The target is an Imm63 family immunity protein from Acinetobacter: MHENKYWYISEERGEVFFEKTTKDFEELLYWIMDNFISSYSFEFELKNRTRGQDSRRLAFSKQIELFGLISDQWKVKKENEIKKVLETAPFRDV

The starting binder is a nanobody, numbered sequentially along its chain: QVQLQESGGGLVQAGGSLRLSCAASGNSFSLIRMGWYRQAPGKEREFVAAILNNGSTGYADSVKGRFTISRDNAKNTVYLQMNSLKPEDTAVYYCASYAGSYWGQGTQVTVSS

A model of the two together, with the target as the first chain:
């Protein structure tokens, strides 16, 4: 059986590493945008740090905001991913 | 899953230097933000330094000018160069990824006067 998949990959010093695969082009686009939005959101937090606050509060809020500018479906998808992270690593304001 | 392993802790005299390492593995999203936190006995864990995959850094005011965070993406390793160490820097130092979503086991740094 022949399956067509999209590959989300990373490269370090010319080596290719396969991180995720999908048959859905929209999911590939989500992963590409997630890389940019997440990097931007954490940089935004570093520049606007609130002492004694979990960095993820500001960064996750920014991620949700930016995904919401693109797609309501992607906003909800990111919100659900954040919920899963917080289930195992609840906010801790330090 | 994310795995973080610290090394390089130890005993050092005040004014001395120490370099911590954190070997990391995980997907690229989980490693976008890497950093160091520390916890002294009887105190809350506190932020020390962070570095993003694009090289941007941030530091706690108490360590600015003395500590330098860096990363080697080829080795998936993050470093904390600690100079001009003070007794108040004595703590367990934890590597963290994704702003504290994942943690290492910690490495002890003890600065004697």
């Amino acid at each position: 059986m022949h399956e067509n998949k999209y590959w989300y990959i990373s490269e370090e010093r010319g080596e290719v590493f396969f991180e995720k695969t999908t048959k859905d082009f929209e999911e590939l686009l989500y992963w590409i945008m997630d890389n940019f939005i997440s990097s931007y959101s954490f940089e935004f937090e570093l520049k606007n740090r609130t002492r004694g606050q979990d960095s993820r509060r500001l960064a996750f809020s920014k991620q949700i905001e930016l995904f919401g500018l693109i797609s309501d479906q992607w906003k909800v998808k990111k919100e659900n991913e954040i919920k899963k992270v917080l289930e195992t690593a609840p906010f801790r304001d330090v | 899953q994310v795995q973080l392993q610290e090394s390089g802790g130890g005993l050092v005299q005040a004014g001395g230097s120490l370099r911590l390492s954190c070997a990391a593995s995980g997907n690229s999203f989980s490693l976008i933000r890497m950093g160091w936190y520390r916890q002294a006995p009887g105190k809350e864990r506190e932020f020390v330094a962070a570095i993003l995959n694009n090289g941007s850094t941030g530091y706690a005011d108490s360590v600015k000018g003395r500590f330098t965070i860096s990363r080697d993406n080829a080795k998936n390793t993050v470093y904390l160069q600690m100079n001009s160490l003070k007794p108040e820097d004595t703590a367990v130092y934890y590597c963290a990824s994704y702003a504290g979503s994942y943690w290492g086991q910690g490495t002890q740094v003890t600065v004697s006067s």

All structures and binding outcomes described here are computed predictions, not experimental measurements.

What does A99→V + S101→A do in the binder's CDR3?

Predicted binding is greatly reduced, so the starting design remains the baseline. There, A99 rests against target F42 and R56, and S101 hydrogen-bonds to R56. The candidate cannot be placed reliably. A branched valine may crowd the site, but the two mutations' effects cannot be separated.

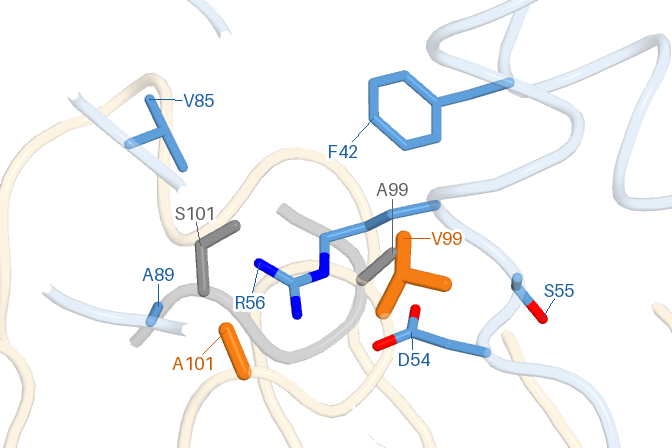
A99→V + S101→A near target F42 and R56, with old side chains gray, new ones orange and target residues blue. Throughout, dashed lines are the polar contacts of just the one model drawn; the text counts only contacts that most of the models share.

How does F29→N + N53→H, spanning CDR1 and CDR2, compare?

It outperforms the start in silico and becomes the baseline. Binder F29 lay against target Y8, K20, W31, D34 and N35; the smaller N29 hydrogen-bonds to D34 and still touches N35. Binder N53 only grazed target S39, whereas H53 hydrogen-bonds to S39 and E12 and meets F17. Elsewhere, binder R33 gains a hydrogen bond to the target's F42 backbone, while binder S28 lets go of target E19. Both new side chains find polar partners, so either could account for the gain.

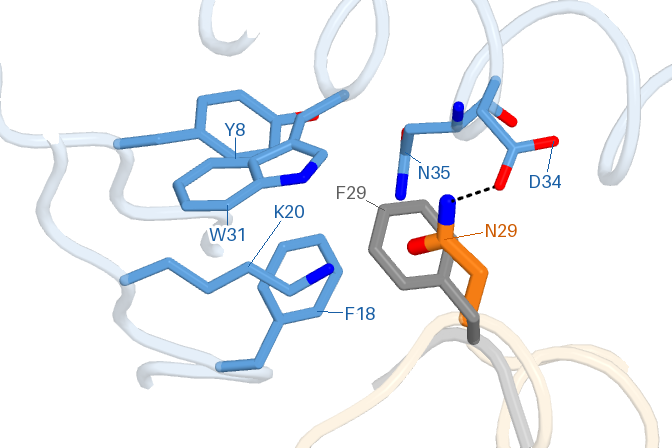
F29→N among target W31, D34 and N35.

What follows from N29→M?

This mutation is computed to be strongly unfavorable and leaves no dependable binding geometry. Methionine cannot supply asparagine's hydrogen bond to target D34, and presumably does not recover the broad packing of the original phenylalanine either.

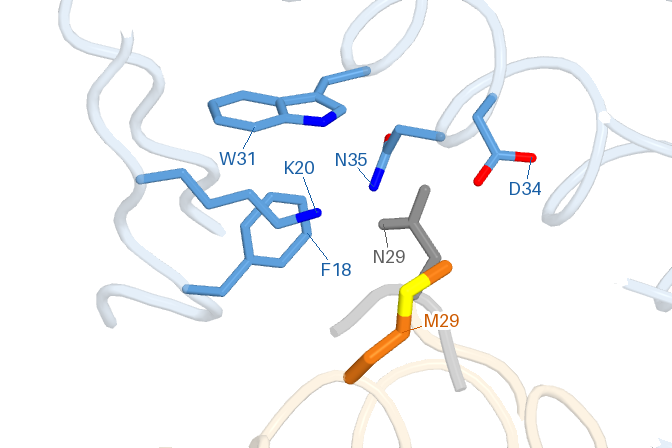
N29→M overlaid on the earlier pose, near target D34 and N35.

How does L52→F + A99→E fare?

It underperforms by a wide margin in silico. In the baseline, both binder residues touch target F42, and L52 also meets target E43. The candidate has no trustworthy placement; a bulky ring at 52, a charge beside F42, or both could be responsible.

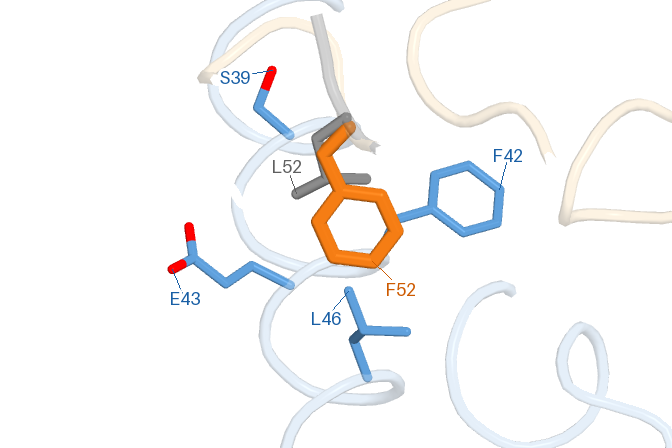
L52→F overlaid on the earlier pose, near target F42 and E43.

What is the effect of G58→M in CDR2?

It is predicted to be very harmful. Binder G58 only brushes target L46, and with methionine no convincing complex emerges. There may be too little room for a large side chain, or the backbone may need glycine's flexibility.

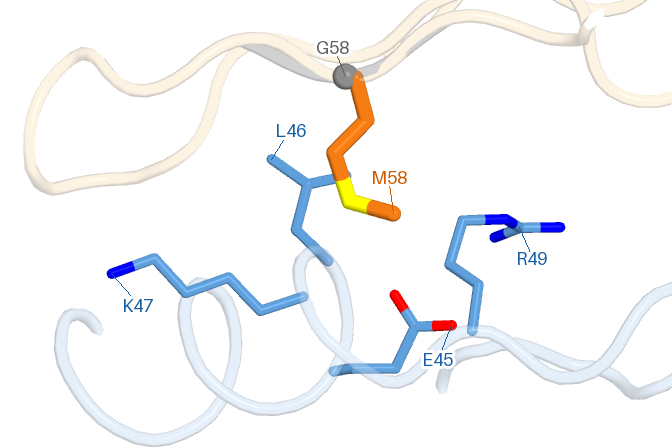
G58→M overlaid on the earlier pose, near target L46 and R49.

Where does N29→F + I32→N leave the design?

Predicted binding drops sharply, and the binding mode becomes uncertain. Restoring phenylalanine removes the group that bonds to target D34, while asparagine replaces a nonpolar residue lightly touching target F17, N35, S38 and S39. The starting design accommodated F29, which casts suspicion on N32 without isolating it.

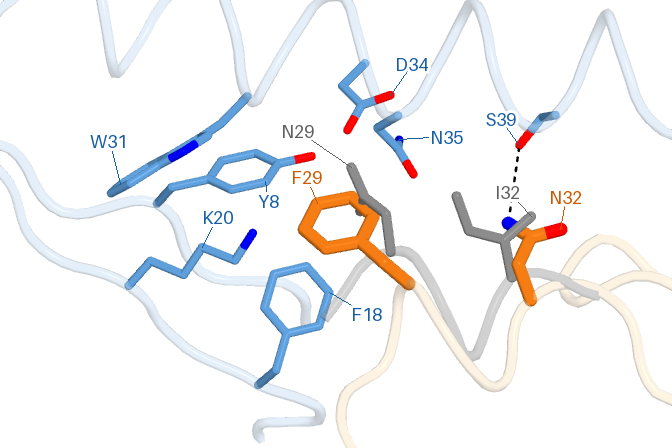
N29→F + I32→N near target W31, D34, N35 and S39.

What about N29→R?

It is computed to be unfavorable, though less severely than methionine. Binder R29 leans on target F18 in place of the D34 hydrogen bond and N35 contact, forming no salt bridge to D34 despite its charge. Binder S28 and I32 pick up target F17 and F42 respectively, but A99's contact and R33's backbone-directed hydrogen bond to F42 disappear. The long side chain seems to shift the wider fit.

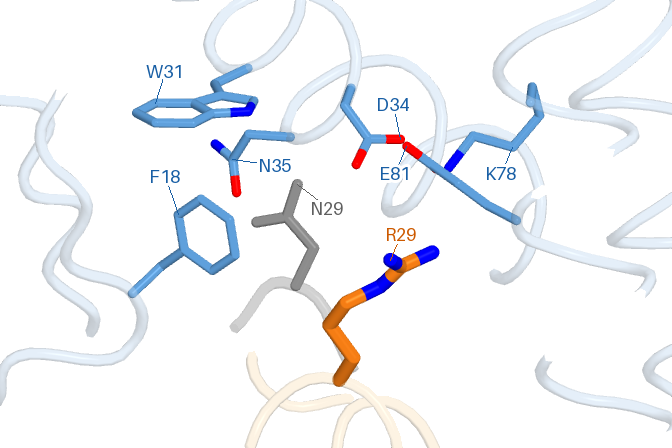
N29→R near target F18, D34 and N35.

How does the binder respond to N29→A + G58→I?

The pair is predicted to be highly deleterious, with no reliable docked arrangement. Alanine gives up the hydrogen bond to target D34, and isoleucine adds bulk beside target L46. Either might be enough.

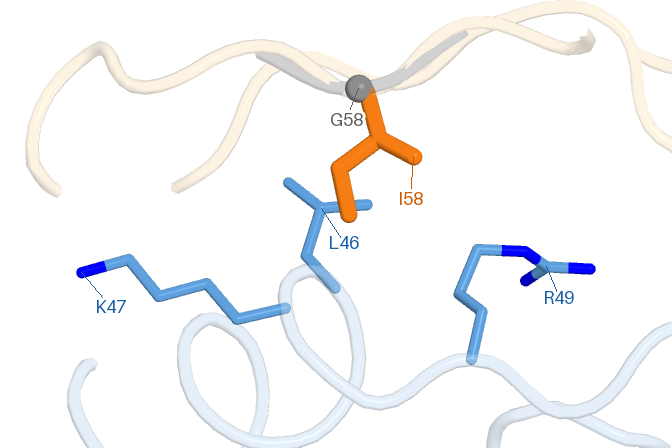
G58→I overlaid on the earlier pose, near target L46 and K47.

What comes of S28→T + L52→F?

This candidate underperforms badly in silico and cannot be positioned with confidence. Binder S28 hardly reaches target K20, whereas L52 sits against target F42 and E43. Phenylalanine at 52 has now appeared in two poor candidates, suggesting crowding, although it is never tested alone.

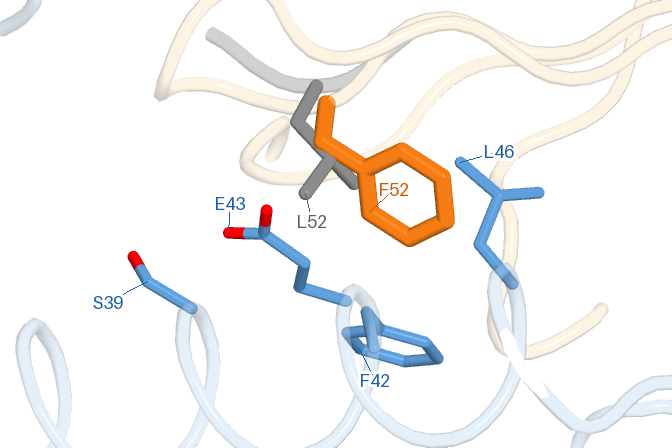
L52→F overlaid on the earlier pose, beside target F42, E43 and L46.

What happens with S101→R in CDR3?

Predicted binding is improved, and R101 joins N29 and H53 in the baseline. Serine's hydrogen bond to target R56 gives way to packing against target K84 and V85 and a backbone hydrogen bond to T88. The benefit plausibly comes from arginine's reach, since it forms no salt bridge itself. Elsewhere, binder N29 meets target F18, binder A50 meets target L46, and framework E44 forms a salt bridge with target R92. Binder R33 loses its hydrogen bonds to target F42 and S55.

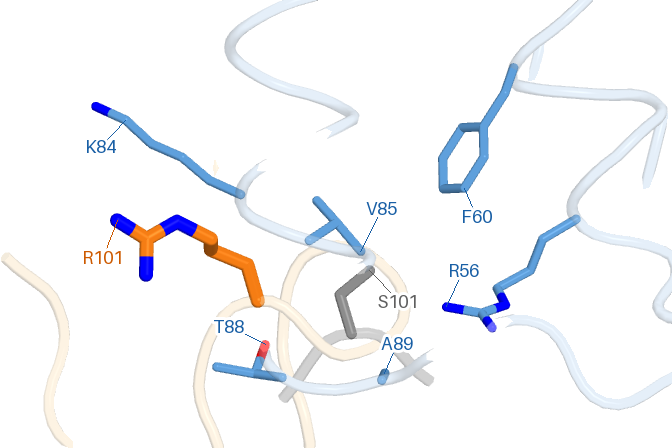
S101→R near target R56, K84, V85 and T88.

How does N54→A + S56→E in CDR2 turn out?

It is computed to be highly unfavorable, yielding no credible complex. Binder N54 only skims target E12 and E43, but S56 hydrogen-bonds to E43 and rests against it. Glutamate would put one negative charge beside another, a likely cost, though alanine may contribute too.

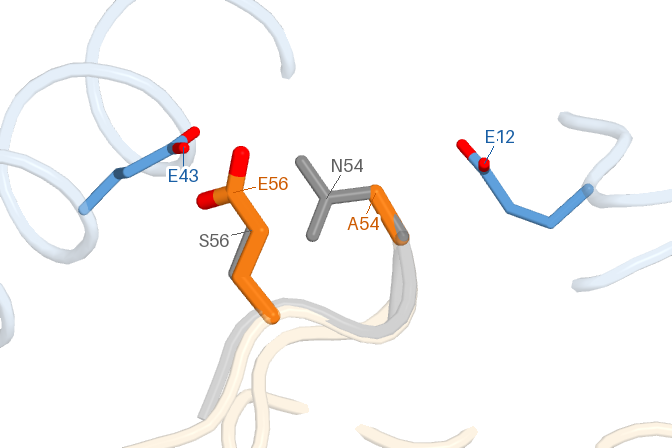
N54→A + S56→E overlaid on the earlier pose, near target E12 and E43.

What does L52→V change?

Predicted binding is reduced. Leucine spans target F42, E43 and L46, while the shorter valine touches S39 and F42. Binder I32 gains packing against target S38, S39 and F42, but the salt bridge to target R92 is lost, as is the packing of binder N29 and H53 against target F18 and E12 respectively. Leucine's length appears to suit this helical surface.

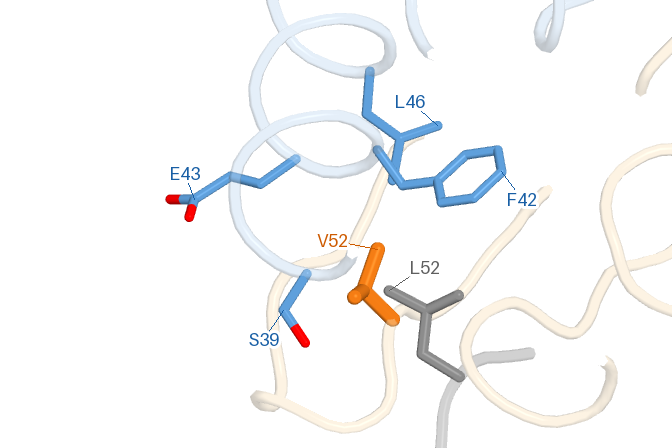
L52→V beside target S39, F42, E43 and L46.

What is the result of R33→Y in CDR1?

The mutation is predicted to be severely deleterious, and the binder's placement is unresolved. Binder R33 lies against target F42 and forms a salt bridge with E45. Tyrosine would remove a possible repulsion from target R49, but losing the salt bridge probably matters more.

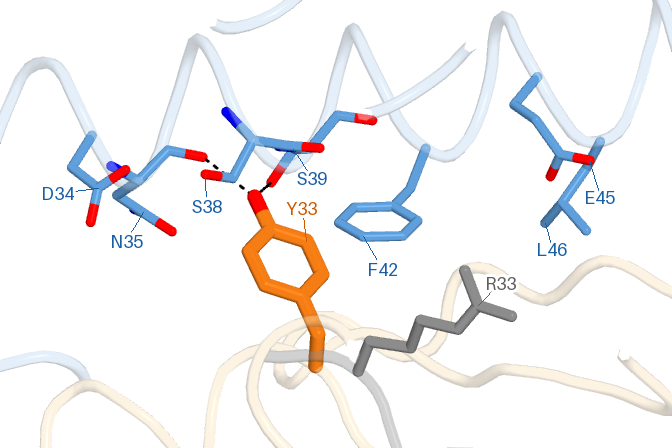
R33→Y near target F42 and E45.

How does the neighboring mutation I32→Q perform?

It underperforms heavily in silico, without a well-defined complex. In this baseline, binder I32 contacts the ring of target F17. Glutamine, like the asparagine tried earlier, puts a polar amide where a nonpolar side chain seems preferred.

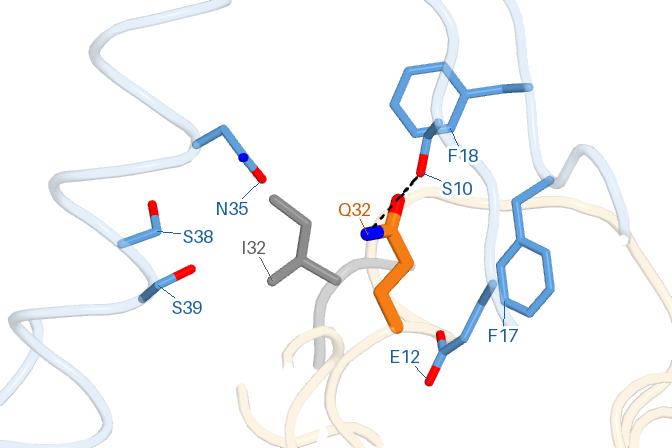
I32→Q near target F17, N35 and S39.

What does N29→M do with R101 present?

It is again predicted to be very harmful, with no reliable placement. Binder N29 now touches target F18 as well as bonding to D34. Methionine could in principle pack against that ring, but it cannot replace the hydrogen bond.

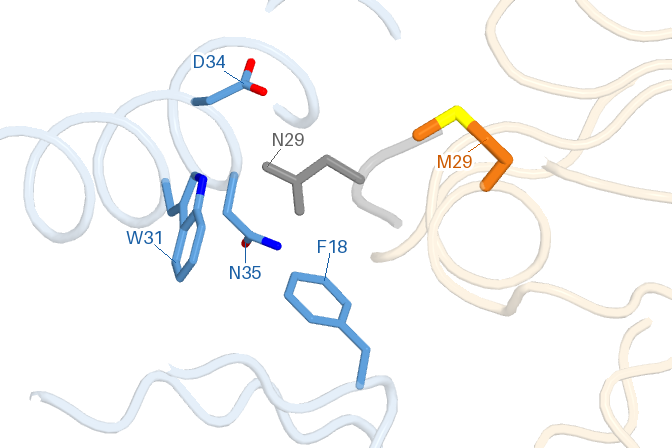
N29→M overlaid on the earlier pose, near target F18 and D34.

How does A50→L in CDR2 compare with the baseline?

Predicted binding is much reduced, and the bound arrangement is uncertain. The methyl group of binder A50 already reaches target L46, so leucine probably overfills the space.

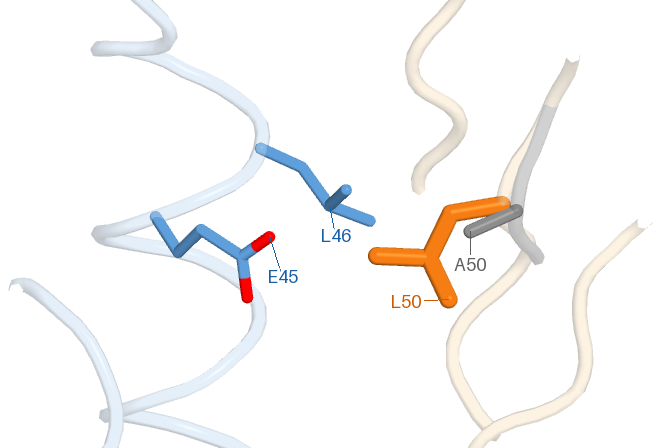
A50→L overlaid on the earlier pose, near target E45 and L46.

The best design carries F29→N + N53→H + S101→R, has a confidently modelled interface and far outperforms the start in silico: QVQLQESGGGLVQAGGSLRLSCAASGNSNSLIRMGWYRQAPGKEREFVAAILHNGSTGYADSVKGRFTISRDNAKNTVYLQMNSLKPEDTAVYYCASYAGRYWGQGTQVTVSS

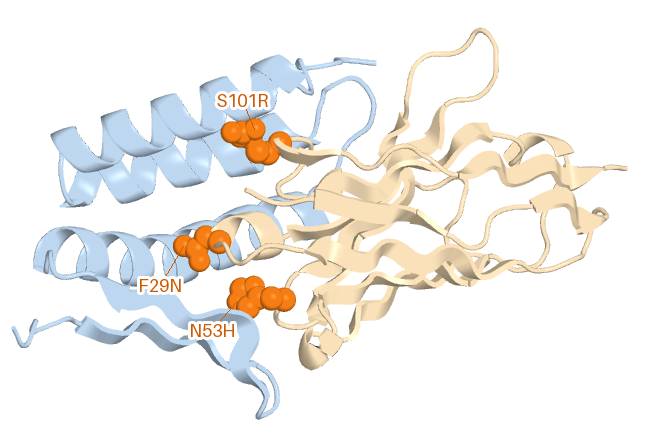
The final complex, with the target pale blue, the binder pale orange and side chains that differ from the start as orange spheres.

The predictions favor a binder that fits closely against the target helix bearing F42, E43, E45 and L46. On the binder, that means arginine at 33 for the salt bridge, leucine at 52 for packing, and serine at 56 for a hydrogen bond. Beside this core, they favor nonpolar I32 against target F17, and the jointly introduced N29 and H53, which hydrogen-bond to target D34 and E12 respectively. In CDR3, a long arginine at 101 reaches target K84 and V85, while binder Y98, never mutated, lies against target F42 and V85 and hydrogen-bonds to S38, Q63 and K78.

The predictions disfavor added bulk at binder positions 50 and 58, a shorter residue at 52, a polar amide at 32, tyrosine at 33, and methionine or arginine at 29. Phenylalanine at 52, an acid at 56 and larger residues at 99 also look best avoided, though that evidence comes only from paired mutations.